The target is the E1B protein, small T-antigen, of Human mastadenovirus E, shown here as a sequence that may be one domain of it: MEIWTVLEDFHKTRQLLENASNGVSHLWRFCFGGDLAKLVYRAKQDYREQFEDILRECPSLFDALNLGHQSHFNQRISRALDFTTPGRTTAAVAFFAFIFDKWSQETHFSRDYQLDFLAVALWRTWKCQRLNAIPATCRYSR
The starting binder is a 69-residue minibinder: MDLEDMSEEELTEYIRILFKAASIVEERASEQSSEDREELESILSELFTMLLKVLFILIDRPLREEFES

This is the structural model for those sequences.
Amino acid sequence: MEIWTVLEDFHKTRQLLENASNGVSHLWRFCFGGDLAKLVYRAKQDYREQFEDILRECPSLFDALNLGHQSHFNQRISRALDFTTPGRTTAAVAFFAFIFDKWSQETHFSRDYQLDFLAVALWRTWKCQRLNAIPATCRYSR
Amino acid sequence: MDLEDMSEEELTEYIRILFKAASIVEERASEQSSEDREELESILSELFTMLLKVLFILIDRPLREEFES
């Protein structure tokens, strides 16, 4: 299943993000997570040190998360996300799954609230960029 | 130079340089007044954007085969 098709639907985006997170066991992800979640999870783990370093250099990102300020977070993240290829889209989702793992350790917000917040940010940023990010041939590919 | 034309080794080195630059700018920003700090924080924001863009290109390359088959 193509990752862009998943991002068209908010609920599928949310499920992909959850299934790539550390909150889902390896067994559950293997049996029920699907191929995309495994791929996203692998990218998250393989590049976790670089993701950690990037977040360390941008502490204001977590300020927006901890205030629950959706518009501010979306504004900060929108310029950095790149959905021009499936692989870059996978990297973007992996980065968001990494943010979820880090944020869940540091906040009083519920797990469902955190997941909804991040999924909205990812899904809306994708929708805003979609017409410029997907060539017509890729758009119709199954 | 177009980032898409850089080798994996060149992209890795560029990321290393960007992290070093970000660390220097962050250190200087912590030493400044609110106006000077705001300008340096704007530079940090641009470095953050570039770091992610370069990193995403690097992550993308081994994944291309997964999506082209």

All structures and binding outcomes described here are computed predictions; none has been measured in a laboratory.

The modelled site on the target is a largely greasy groove with a charged rim. Leu36, Leu39, Tyr47, Phe51, Ile54, Ala80, Ala91 and Phe95 supply much of the nonpolar surface, while Glu57, Arg79 and Arg88 bring charge. The binder covers it mainly with its second helix. Along that helix, Phe48, Leu51, Leu52, Leu55, Phe56, Ile59, Leu63 and Phe67 face the target, and Asp60 pairs with Arg88 and hydrogen-bonds to Thr85. The first helix contributes less, chiefly Phe19 and Ala22 near Asp53, Ile54 and Glu57. Near the binder's start, the loop residue Glu4 makes another salt bridge with Arg88. This design is the first parent, and each edit below is judged against the parent of the moment.

The first variant is E66R, near the end of the binder's second helix. Glu66 rests against the target's Leu39 and has no charged partner there. Reversing its charge is predicted to be neutral, so the parent stays as it is. Arg66 lies against the same Leu39, probably because the long, flexible part of either side chain can cover a leucine, leaving the charge with little to do.

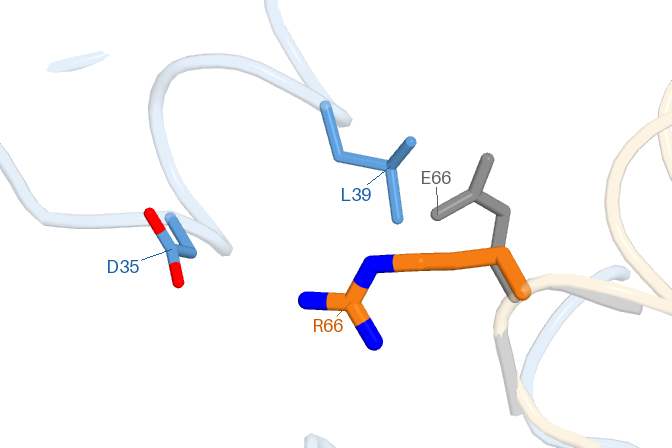
Close-up of E66R on the binder, with target residues Asp35 and Leu39. These views use one predicted model apiece and draw its polar contacts as dashes; the text counts only contacts that most of the models share.

Next comes L52H, in the middle of the second helix. Leu52 sits against the target's Ile54, Ala80 and Phe95, an entirely nonpolar setting. The variant is predicted to weaken binding severely, and the parent is kept. The model gives no reliable placement for His52, so its contacts cannot be read. A likely reason is that a polar ring is a poor substitute for leucine on such a greasy surface.

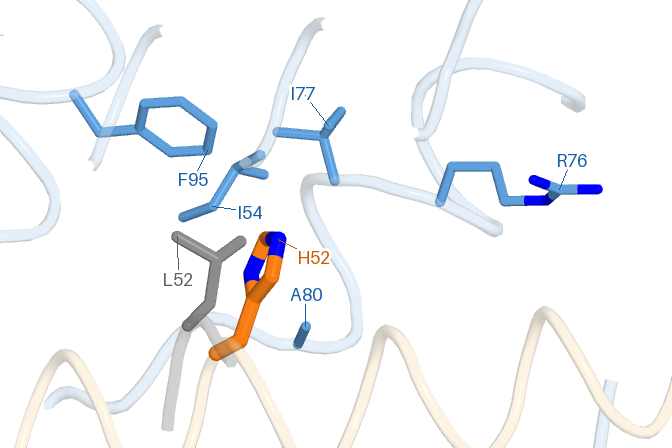
Close-up of L52H on the binder, with target residues Ile54, Arg76, Ile77, Ala80 and Phe95.

L55N falls one helical turn further along. In the parent, Leu55 nestles among the target's Tyr47, Gln50 and Phe51. With asparagine, the design is expected to be a weaker binder, and the edit is not carried forward. Asn55 now leans on Ile54 instead, and the binder's Ala22 loses its contact with Glu57. The inference is that a polar amide gives up the nonpolar packing that leucine provides beside the aromatic residues.

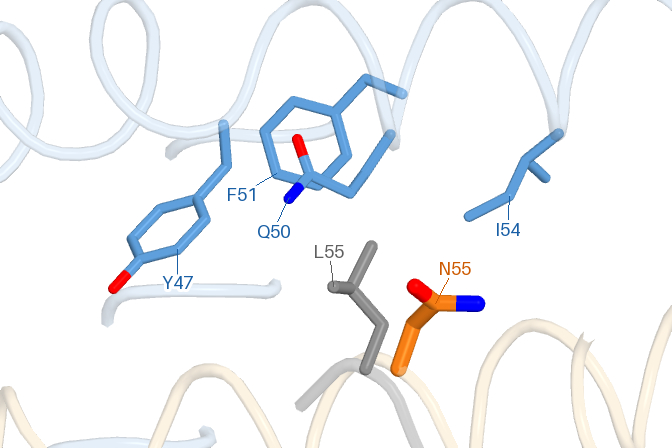
Close-up of L55N on the binder, with target residues Tyr47, Gln50, Phe51 and Ile54.

E4D changes the loop before the first helix. Glu4 forms a salt bridge with the target's Arg88, and aspartate keeps the negative charge on a side chain one carbon shorter. The edit is predicted to be neutral; the parent does not change. Asp4 still forms the salt bridge, which suggests that the charge matters more here than the extra length.

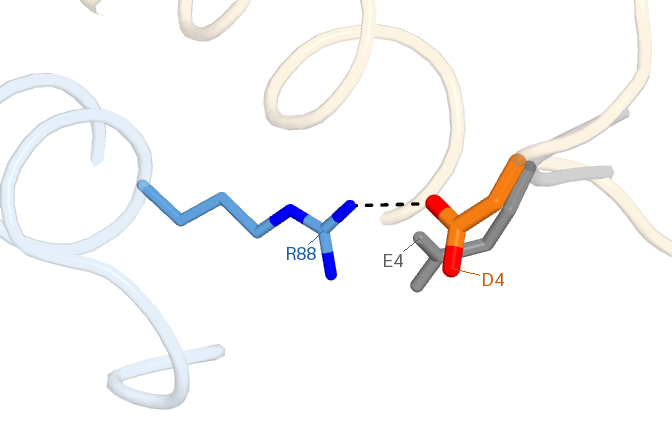
Close-up of E4D on the binder, with target residue Arg88.

In S23R, the change is on the first helix, where Ser23 only grazes the target's Glu57. Placing a positive charge near a negative one could in principle help, but no real change in binding is predicted, and the parent stands. Arg23 makes the same glancing contact as serine did, with no salt bridge in the model. Any attraction between the charges is presumably too weak to matter.

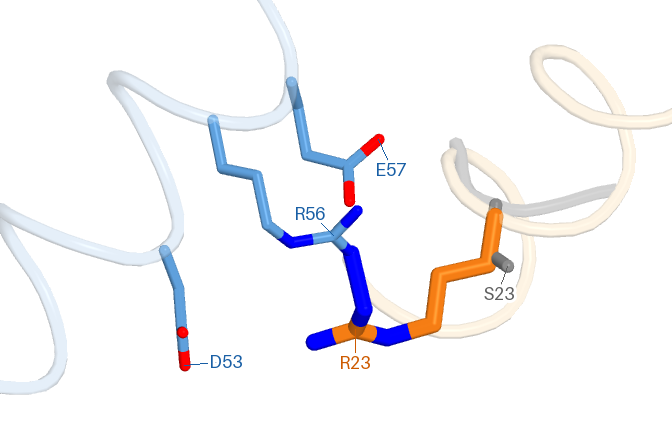
Close-up of S23R on the binder, with target residues Asp53, Arg56 and Glu57.

L63N returns to the second helix, towards its far end. Leu63 fills a space beside the target's Leu39, Gly87 and Thr90. Asparagine there is predicted to be deleterious, and the parent remains in place. Asn63 loses those three neighbors and only skims Arg42 and Tyr47. Elsewhere the binder's Phe48 gains Leu61, Phe56 gains Arg88 and Glu68 gains Pro86, while Phe67 loses Pro86. These new contacts evidently don't make up for the change, probably because a polar side chain cannot replace leucine's nonpolar packing.

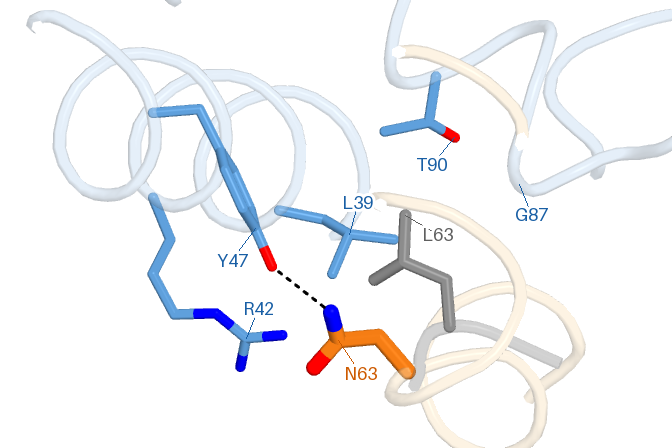
Close-up of L63N on the binder, with target residues Leu39, Arg42, Tyr47, Gly87 and Thr90.

S45W swaps a very small side chain for the largest one, early in the second helix. Ser45 has only a marginal contact with the target's Arg76. Despite the size of the change, the variant is predicted to bind about as well as the parent, which is retained. Trp45 reaches Cys58, Leu61 and Arg76 and adds a hydrogen bond to Ser60. The contacts alone would suggest a gain, so they don't explain the flat result.

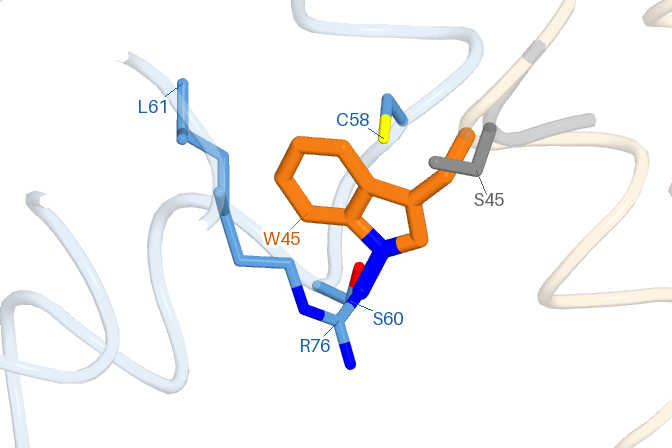
Close-up of S45W on the binder, with target residues Cys58, Ser60, Leu61 and Arg76.

In T49S, a small polar residue becomes a slightly smaller one. Thr49 lies against the target's Arg79. Losing its methyl group is predicted to be neutral, and threonine stays in the parent. Ser49 has only faint contact with Arg79 and Ala80. The likely inference is that this spot, at the margin of the packed surface, contributes little through side-chain size.

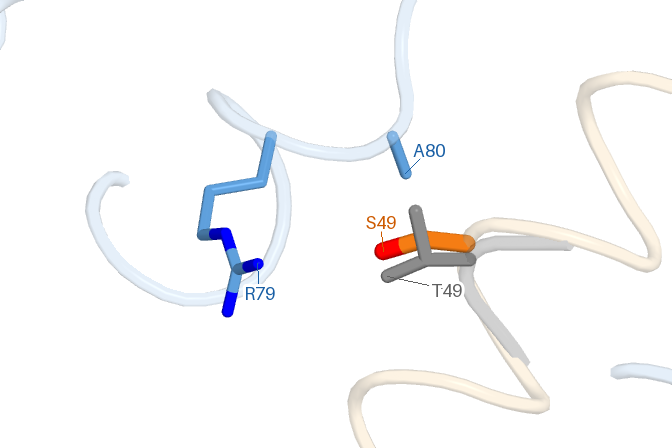
Close-up of T49S on the binder, with target residues Arg79 and Ala80.

F67A cuts a large aromatic side chain down to a single methyl group near the end of the second helix. Phe67 lies among the target's Leu36, Leu39, Pro86 and Gly87. Its removal is predicted to weaken binding by a large margin, and the parent keeps its phenylalanine. Ala67 holds no lasting contact with the target, and the neighboring Glu66 also lets go of Leu39. Alanine is nonpolar too, so the loss most likely comes from missing size.

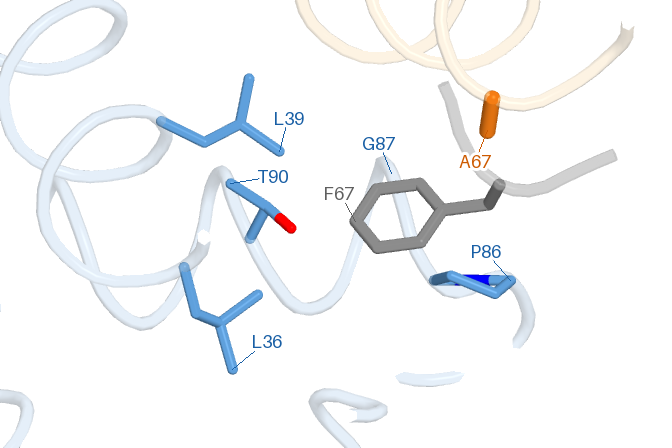
Close-up of F67A on the binder, with target residues Leu36, Leu39, Pro86, Gly87 and Thr90.

L52E revisits the position against the target's Ile54, Ala80 and Phe95, this time with a negatively charged side chain. The variant is expected to be a much weaker binder, and leucine remains. As with His52, the model does not place Glu52 reliably, so no new contacts can be described. Burying a charge against nonpolar residues, with no partner evident, is the probable cost.

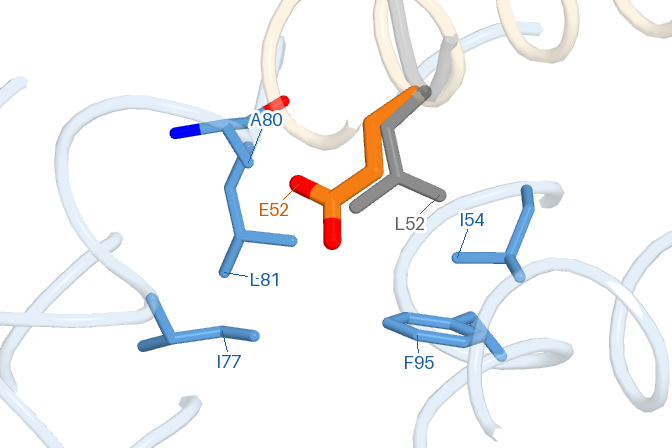
Close-up of L52E on the binder, laid onto the pose of the earlier design, with target residues Ile54, Ile77, Ala80, Leu81 and Phe95.

L52V tests the same position with a side chain that stays nonpolar but is smaller and branched. Leu52 again starts from its contacts with the target's Ile54, Ala80 and Phe95. This edit is predicted to strengthen binding, and the variant becomes the new parent, with Val52 carried forward. Val52 keeps Ile54 and Ala80 but loses Phe95. Fewer contacts don't in themselves account for a gain; perhaps the smaller side chain simply fits this crowded spot with less strain.

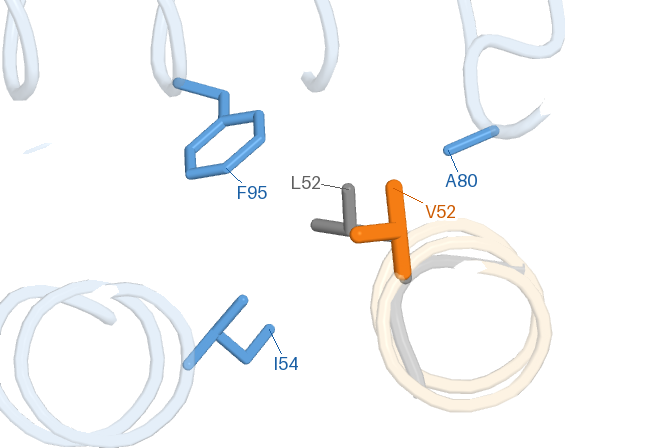
Close-up of L52V on the binder, with target residues Ile54, Ala80 and Phe95.

T49V is made in this new parent, where Thr49 has only slight contact with the target's Arg79 and Ala80. Valine is close to threonine in size but has no hydroxyl group. The edit is predicted to make no meaningful difference, so the parent is unchanged. Val49 packs more firmly on both residues, yet this brings no predicted benefit. Together with the serine variant, it suggests that the position tolerates small side chains, polar or not.

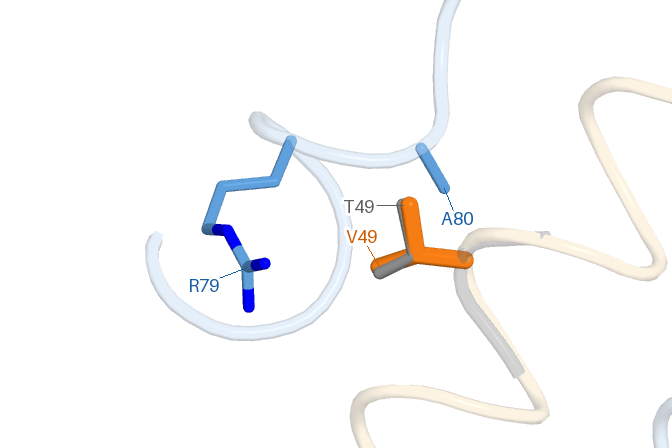
Close-up of T49V on the binder, with target residues Arg79 and Ala80.

F67W keeps an aromatic side chain at the position next to the target's Leu36, Leu39, Pro86 and Gly87, but makes it bulkier. The variant is predicted to weaken binding, and Phe67 stays. Trp67 retains Leu39 and Pro86, drops Leu36 and Gly87, and picks up Met1 and Ile3 near the target's own start. Glu66 again loses Leu39. Tryptophan is probably too large to settle where phenylalanine does.

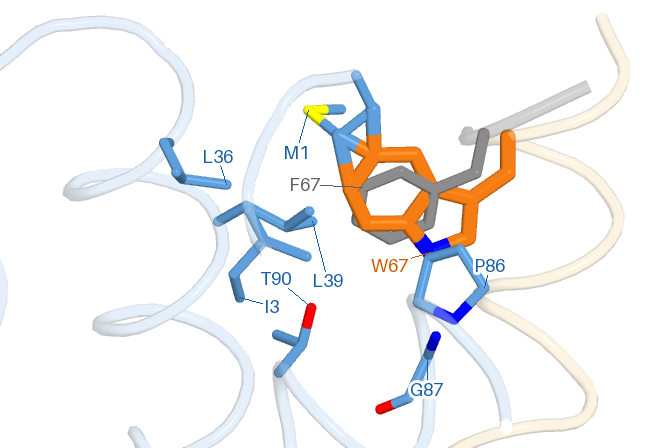
Close-up of F67W on the binder, with target residues Met1, Ile3, Leu36, Leu39, Pro86, Gly87 and Thr90.

E8M lies at the start of the first helix, where Glu8 has no steady contact with the target. Exchanging its charge for a nonpolar side chain is predicted to be neutral, and the parent is kept. Met8 finds no partner either. The one recorded shift is distant: the binder's Phe67 loses Leu36. A side chain that doesn't reach the target would be expected to have little direct influence on binding.

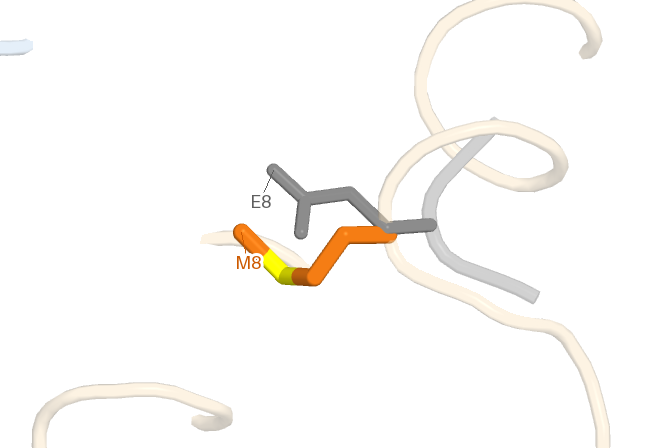
Close-up of E8M on the binder, where no target residue is close enough to be drawn.

F48V trims an aromatic residue on the second helix. Phe48 touches the target's Ile54, Cys58, Ile77, Ala80 and Phe95, a broad set of neighbors. Even so, the smaller valine is predicted to leave binding about where it was, and the parent keeps phenylalanine. Val48 retains only Cys58, and the binder's Glu46 loses its salt bridge with Arg79. The contacts would suggest a loss, so they leave the neutral result unexplained.

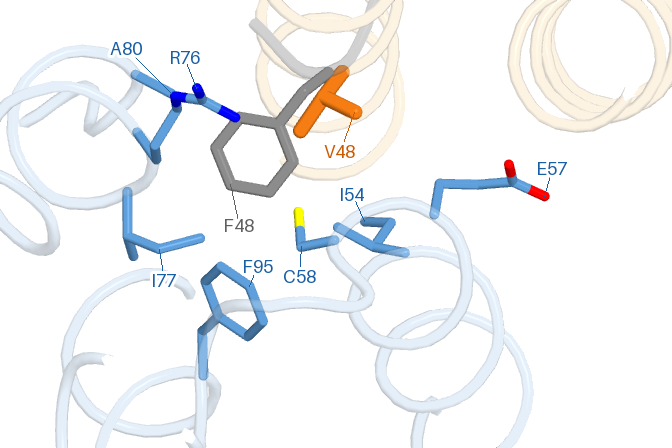
Close-up of F48V on the binder, with target residues Ile54, Glu57, Cys58, Arg76, Ile77, Ala80 and Phe95.

F56M replaces another aromatic residue, this time with a flexible, nonpolar one. Phe56 sits among the target's Leu81, Asp82, Ala91, Ala92 and Phe95. The variant is expected to be a weaker binder, and the parent holds. Met56 still touches Leu81, Ala91 and Ala92 but gives up Asp82 and Phe95. Since methionine is also nonpolar, the likely loss is the flat aromatic ring, which can stack or pack against Phe95 in ways a flexible chain cannot.

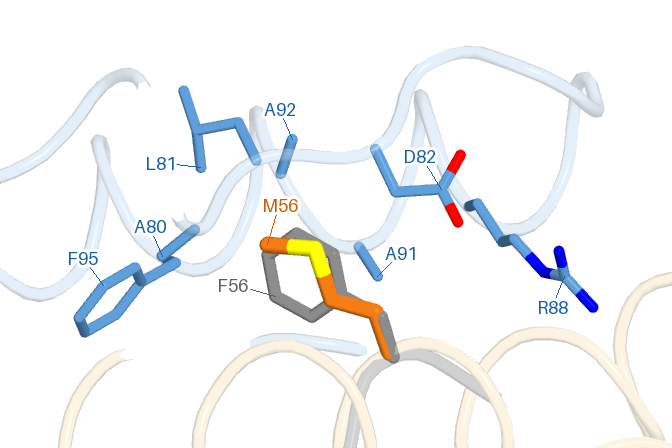
Close-up of F56M on the binder, with target residues Ala80, Leu81, Asp82, Arg88, Ala91, Ala92 and Phe95.

F19L moves to the first helix. Phe19 contacts the target's Asp53, Ile54 and Glu57, a mix of charged and nonpolar neighbors. Leucine is predicted to be beneficial here, and this variant becomes the parent, now carrying both Val52 and Leu19. Leu19 keeps Asp53 and Ile54 but leaves Glu57, while Val52 loses Ile54. The contact list shows no obvious source for the improvement; a smaller nonpolar side chain may suit this spot better than a bulky ring.

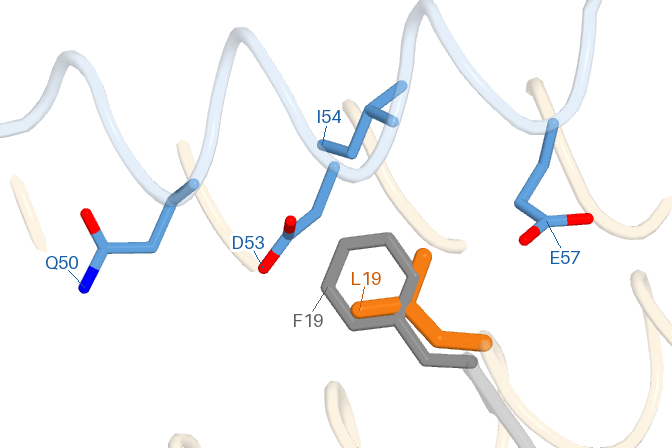
Close-up of F19L on the binder, with target residues Gln50, Asp53, Ile54 and Glu57.

I15L is one turn earlier on the first helix, where Ile15 has no steady contact with the target. Leucine has the same number of atoms, only branched differently. The edit is predicted to be neutral, and the parent is unaltered. Leu15 just brushes Gln50, a contact presumably too slight to count.

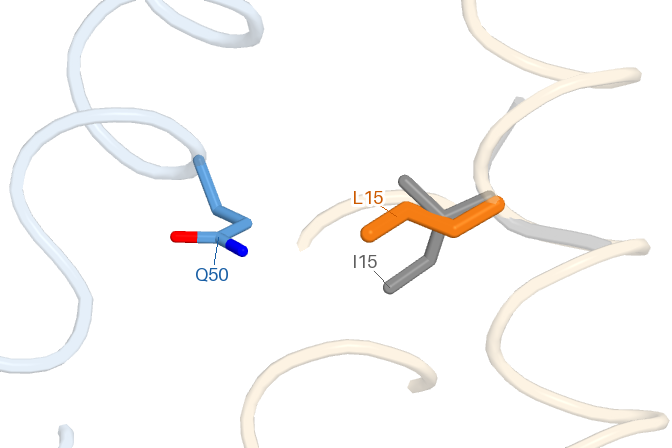
Close-up of I15L on the binder, with target residue Gln50.

L55I makes a similarly subtle exchange at a position that does face the target. In the current parent, Leu55 packs against Gln50, Phe51 and Ile54. Isoleucine is predicted to be deleterious, and leucine is retained. Ile55 keeps Gln50 and Ile54 but loses Phe51. Around it, Leu19 and Phe48 gain Glu57 and Val52 regains Ile54, while Ala22 loses Glu57 and Phe48 loses Ala80 and Phe95. With size and polarity matched, the difference probably lies in shape, as isoleucine branches closer to the backbone.

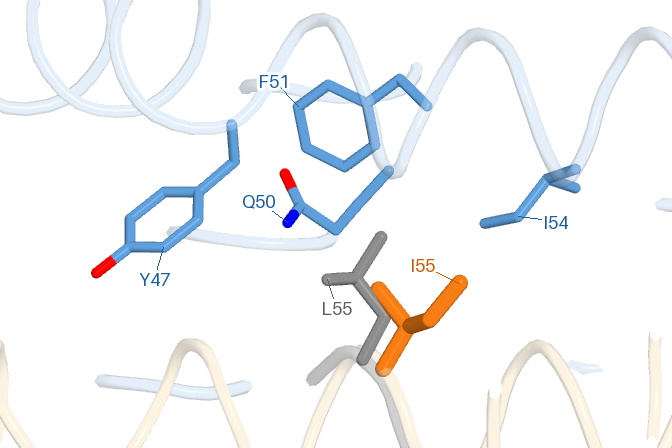
Close-up of L55I on the binder, with target residues Tyr47, Gln50, Phe51 and Ile54.

The best design overall is therefore the starting binder with F19L/L52V, predicted to be a stronger binder than the original: MDLEDMSEEELTEYIRILLKAASIVEERASEQSSEDREELESILSELFTMLVKVLFILIDRPLREEFES

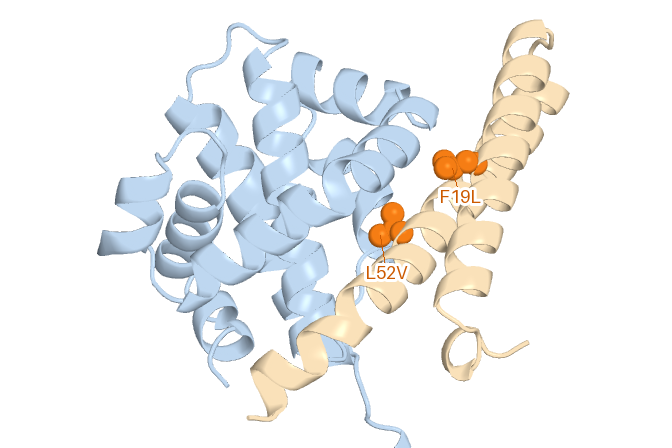
The whole final complex, with the target in pale blue, the binder in pale orange and the side chains changed from the start, Leu19 and Val52, as orange spheres.

What this target seems to want is a nonpolar ridge along the binder's second helix, shaped quite exactly in places. At position 52, beside Ile54, Ala80 and Phe95, the predictions favor valine over leucine and strongly disfavor histidine and glutamate. At position 55, near Gln50, Phe51 and Ile54, they favor leucine over both asparagine and isoleucine, so being nonpolar is not enough. Position 63, by Leu39, Gly87 and Thr90, prefers leucine to asparagine.

Aromatic side chains matter at two points. Position 67, by Leu36, Leu39, Pro86 and Gly87, favors phenylalanine, with tryptophan worse and alanine much worse. Position 56, by Ala91, Ala92 and Phe95, favors phenylalanine over methionine. Position 48 is more forgiving, since valine is predicted to do as well there. On the first helix, position 19 favors leucine over phenylalanine beside Asp53 and Ile54.

For Arg88, a negative charge at position 4 serves whether it comes from glutamate or aspartate. Asp60 also pairs with Arg88, but no variant tests it, so its worth remains open. The edits tried at positions 8, 15, 23, 45, 49 and 66 change little, even when the tryptophan at 45 adds contacts. The predictions therefore favor protecting the nonpolar ridge and tuning its shape, avoiding polar or charged residues at the buried positions 52, 55 and 63, and not assuming that more contacts mean stronger binding.